Engineer: The target is the metal-sensitive transcriptional repressor.

Target sequence: MHGYDENKDAYLKRLRRVEGQVRGIERMVEDDSYCIDVLTQISAATRALQGVALALLEDHLRHCVADAISHRGADAEEKLQEATEAIKRLVKS

Starting binder: GHPTKRELAERVRERFARRYRESGLSEAGIAQARSLQDALIALLLSRPEKDSDPEEDEEQFATVDRISDILIEFFKAAQ

All structures and binding effects here are predicted, not measured.

The first mutant is R66M. Binder R66 forms a salt bridge with target E58 but lies near the positive target R62. What happens?

Analyst: It scores below the starting design, which remains the incumbent. The model cannot place it reliably, but losing the bridge probably outweighs relieving the repulsion.

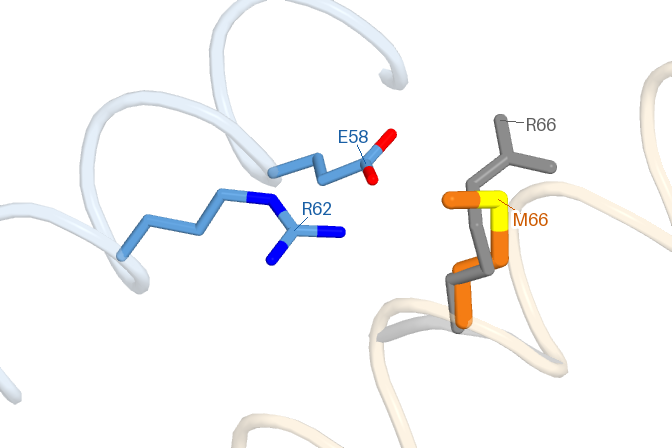
R66M beside target E58 and R62, with the old side chain gray, the new one orange and target residues blue. Each close-up shows one of several predicted models, with close polar atoms joined by dashes; the text follows the consensus of the predictions, so the two can differ.

Engineer: What about R47L, in the binder's loop, where arginine rests against target T46?

Analyst: It ranks far better and becomes the incumbent. Leucine meets target T46, R47 and Q50, while binder helix 2 gains contacts. Removing a positive charge near target R47 may let the loop settle.

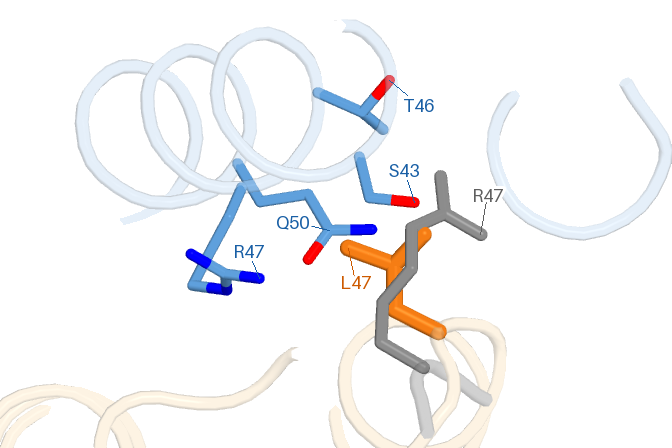
R47L with target S43, T46, R47 and Q50.

Engineer: In helix 3, binder I67 sits against target L57 and E58. How does I67W fare?

Analyst: Far worse, with no dependable bound structure. Tryptophan is probably too bulky here.

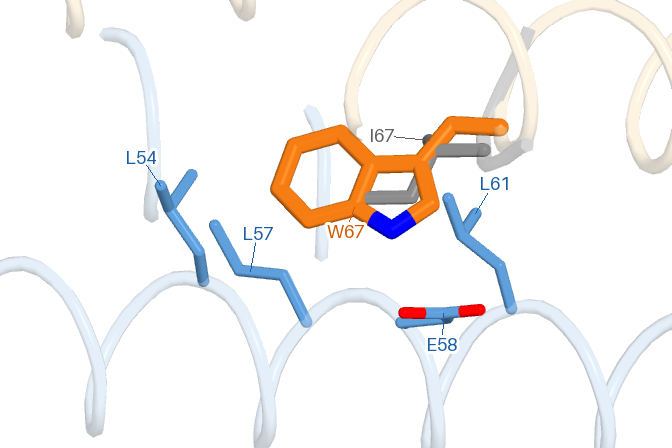
I67W with target L54, L57, E58 and L61.

Engineer: And L36F, in helix 2, where leucine touches target L57, T84 and I87?

Analyst: That is predicted to be deleterious. The ring keeps target T84 and I87 and reaches L61, L80 and A83, but both it and binder L40 lose target L57. The bulk may disturb neighboring packing.

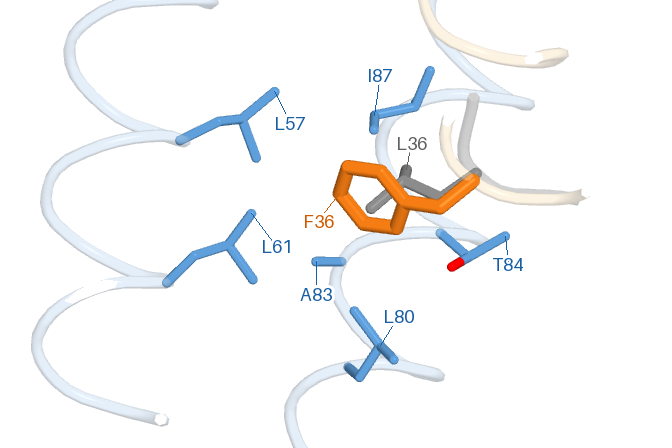
L36F with target L57, L61, L80, A83, T84 and I87.

Engineer: Next, A39F with Q60E. Binder A39, in helix 2, contacts target I87. Binder Q60, in helix 3, touches target L54 and hydrogen-bonds to the backbone of target R47.

Analyst: The pair scores far below the incumbent and has no reliable pose. Phenylalanine may crowd the interface, or glutamate may fail to replace the amide's hydrogen bond; their effects cannot be separated.

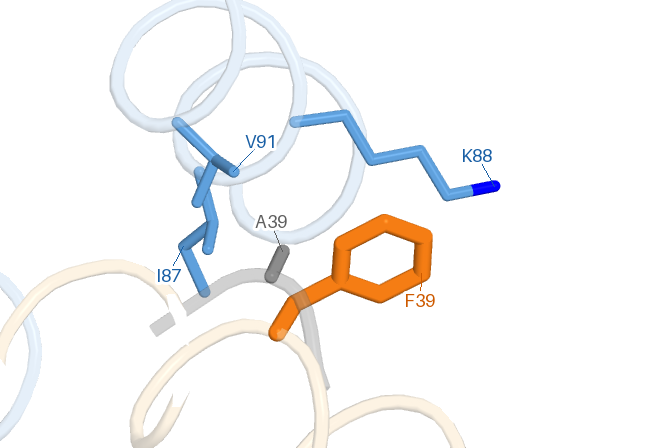
A39F with target I87, K88 and V91.

Engineer: How about A39G with L43M? The alanine touches target I87. Binder L43, also in helix 2, contacts target Q50, L90 and V91, with a backbone hydrogen bond to Q50.

Analyst: This mutant ranks better, so both mutations join R47L in the incumbent. Glycine only grazes target V91, while methionine keeps leucine's packing partners and adds target L54. Its flexible chain may fit this largely nonpolar patch better, though this comparison credits neither mutation alone.

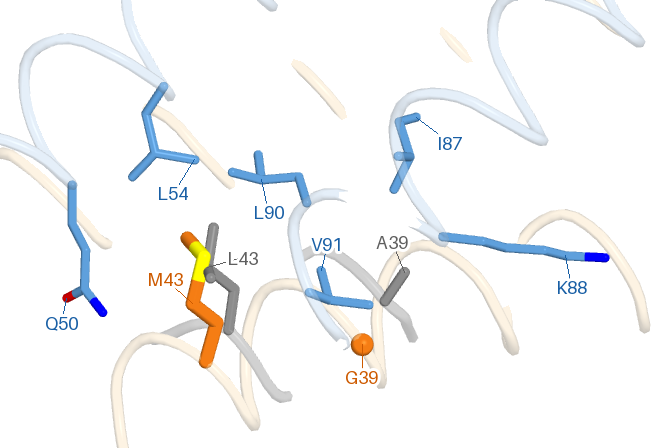
L43M and A39G with target Q50, L54, I87, L90 and V91.

Engineer: Now L40W with Q60E. Binder L40, in helix 2, lies against target L57, I87 and V91. Binder Q60 meets target G51, L54 and the R47 backbone.

Analyst: By the model, it is far less likely to bind, and its placement is uncertain. Tryptophan may overfill the site. Q60E appears in both poorly ranked pairs, but its own effect is unresolved.

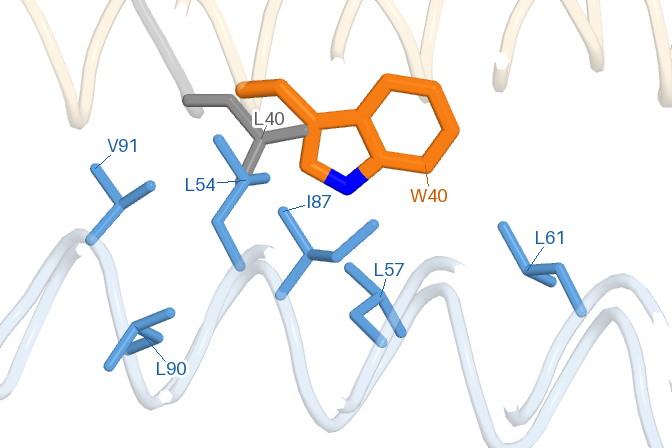
L40W with target L54, L57, I87 and V91.

Engineer: What does L40F alone do, replacing that same leucine?

Analyst: It ranks far worse. The ring keeps target L57 and I87 and trades V91 for L54, while binder M43, V64 and I67 lose contacts. An aromatic here seems to wedge the surfaces apart.

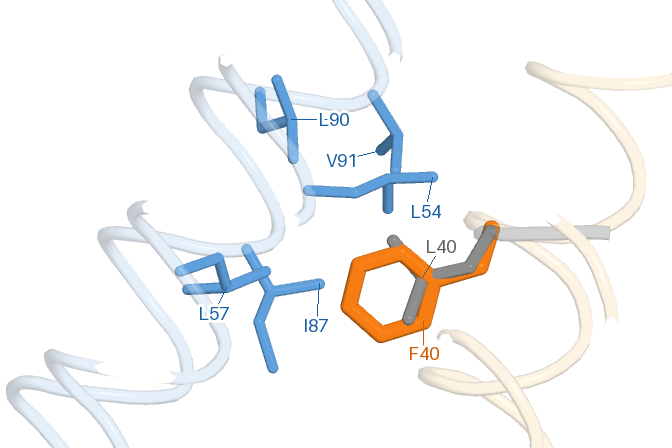
L40F with target L54, L57, I87 and V91.

Engineer: Binder L71, in helix 3, only brushes target L61 and I87. What of L71S?

Analyst: It scores below the incumbent. Serine makes no lasting target contact, and packing shifts elsewhere. Leucine may support the binder's helices in a way a small polar residue cannot.

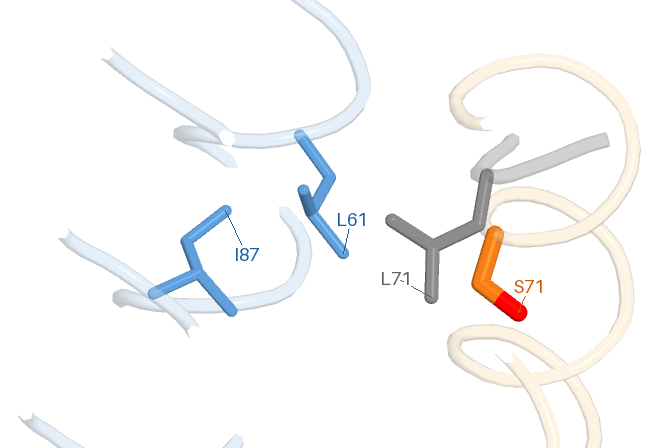
L71S with target L61 and I87.

Engineer: Further along, F75D replaces a ring that leans on target L80.

Analyst: The prediction is strongly deleterious. Aspartate scarcely reaches that leucine, and binder M43 and A78 lose contacts. A short, charged side chain is probably a poor cover for this hydrophobic spot.

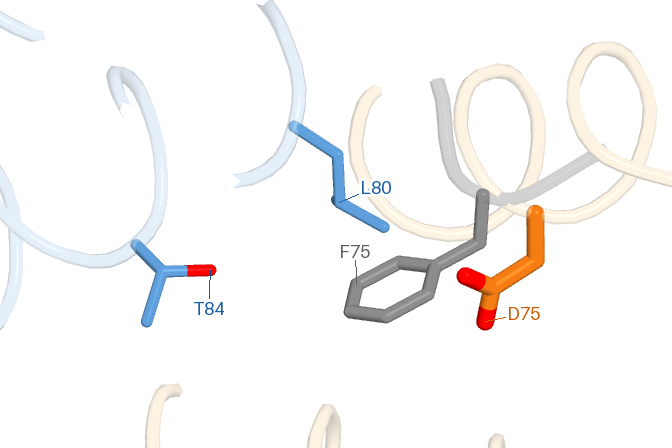
F75D with target L80 and T84.

Engineer: And I70L, in helix 3, where isoleucine contacts target L61 and R62?

Analyst: It scores above the incumbent and is carried forward. Leucine keeps the same partners, while binder L71 now packs against target L61 and binder E73 against target V65. Moving the side chain's branch point may suit the helix and let neighbors close in.

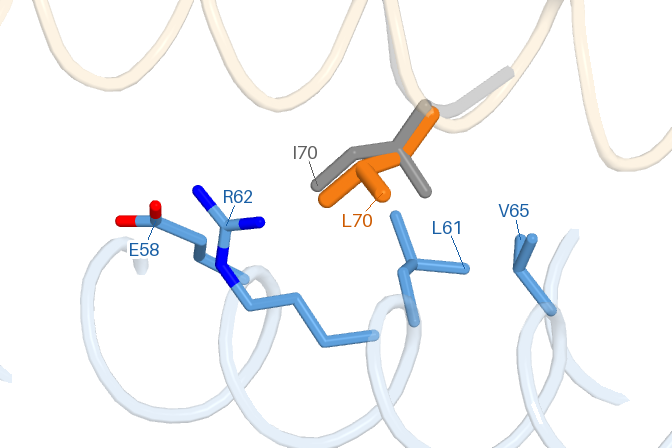
I70L with target E58, L61, R62 and V65.

Engineer: Now L36F with A78R. Binder L36 currently touches target T84, I87 and K88, and binder A78, near the end of helix 3, touches target A76.

Analyst: Together they rank far worse. Arginine meets target A68 and forms a salt bridge with target E77. The ring again reaches target L61, L80 and A83, while binder L40 and M43 lose target V91. L36F ranked worse alone, so it plausibly contributes, but the arginine's share is unknown.

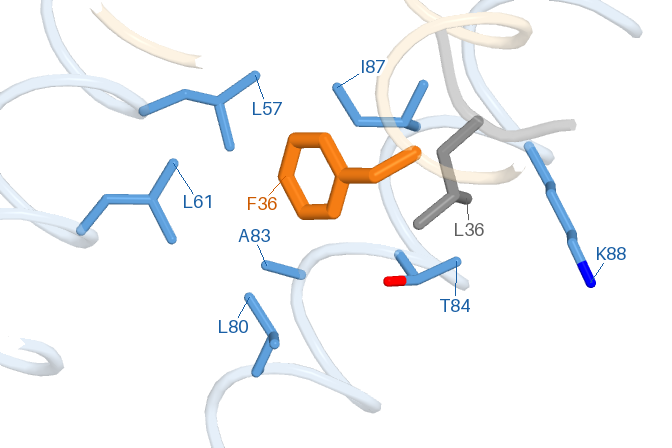
L36F with target L61, L80, A83, T84, I87 and K88.

Engineer: What about A77E? That helix 3 alanine lightly touches target A68, G73 and A76.

Analyst: It is predicted to be neutral, and the incumbent stays. Glutamate contacts target A68 and I69, perhaps too peripherally to matter.

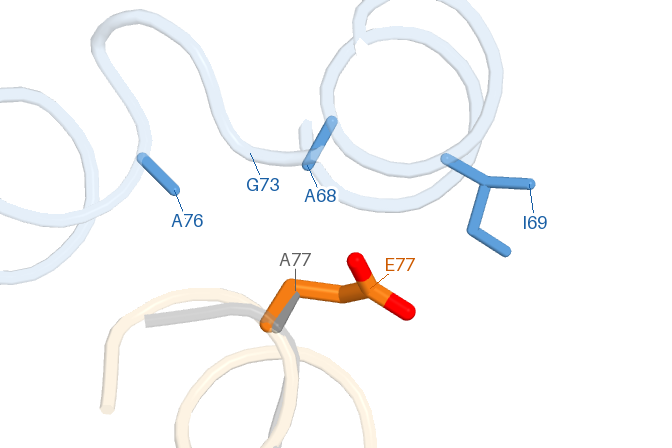
A77E with target A68, I69, G73 and A76.

Engineer: Binder F74, in the same helix, spans target L61, C64, V65, K79 and L80. How does F74L compare?

Analyst: It ranks about level, so phenylalanine stays. Leucine retains target C64, K79 and L80. Binder L70 picks up target V65 and binder L71 gains target I87, which may compensate.

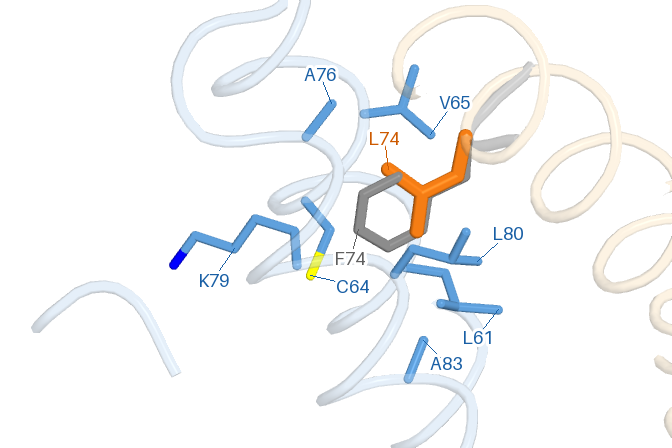
F74L with target L61, C64, V65, K79 and L80.

Engineer: M43L restores the starting leucine, where methionine touches target Q50, L54, L90 and V91. The result?

Analyst: It scores far below the incumbent. Leucine holds target Q50 and L90 but loses L54 and V91. Methionine therefore matters to the prediction, at least alongside binder G39, probably through its reach.

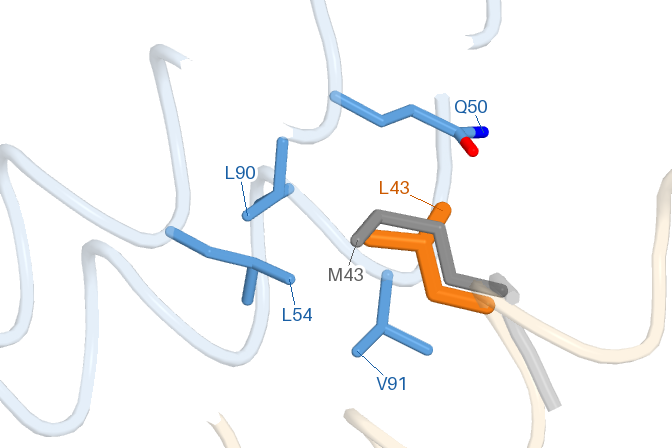
M43L with target Q50, L54, L90 and V91.

Engineer: And D51Q, in the binder's loop, where aspartate has a backbone hydrogen bond with target R47?

Analyst: The ranking is essentially unchanged, and the incumbent stands. Glutamine has no consistent target contact, suggesting that the bond contributes little.

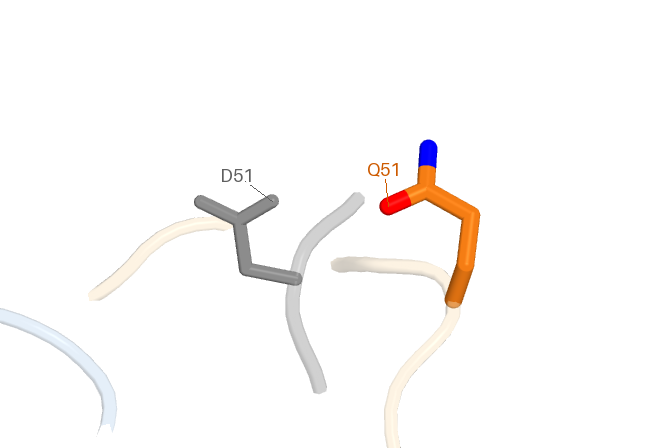
D51Q, with the old binder laid onto the new pose and no target residue close enough to draw.

Engineer: Which design ranks best overall?

Analyst: The one carrying A39G, L43M, R47L and I70L. It ranks far better than the start, with a confidently predicted interface.

Final binder: GHPTKRELAERVRERFARRYRESGLSEAGIAQARSLQDGLIAMLLSLPEKDSDPEEDEEQFATVDRISDLLIEFFKAAQ

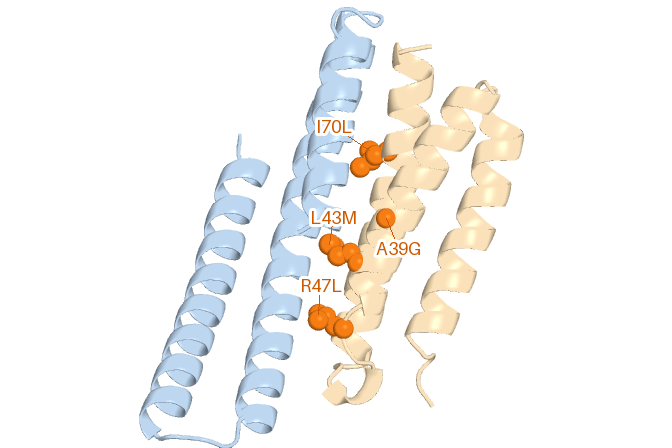
The final complex, with the target pale blue, the binder pale orange and side chains that differ from the start as orange spheres.

Engineer: What does this target want from a binder?

Analyst: The predictions favor a closely fitted hydrophobic face on two helices. Binder L36, L40 and a flexible M43 cover target L54, L57, I87, L90 and V91. Binder I67, L70 and F75 extend the cover to target L61 and L80, with a nonpolar L71 alongside and either phenylalanine or leucine at 74. In the binder's loop, leucine is preferred to arginine at 47.

They also favor keeping binder R66 paired with target E58 and, less certainly, binder Q60 bonded to the target R47 backbone. Binder positions 51 and 77 tolerate the polar mutations tried. The changes to avoid in the binder are aromatic bulk at 36, 40 and 67, serine at 71, aspartate at 75, and leucine at 43 when 39 is glycine.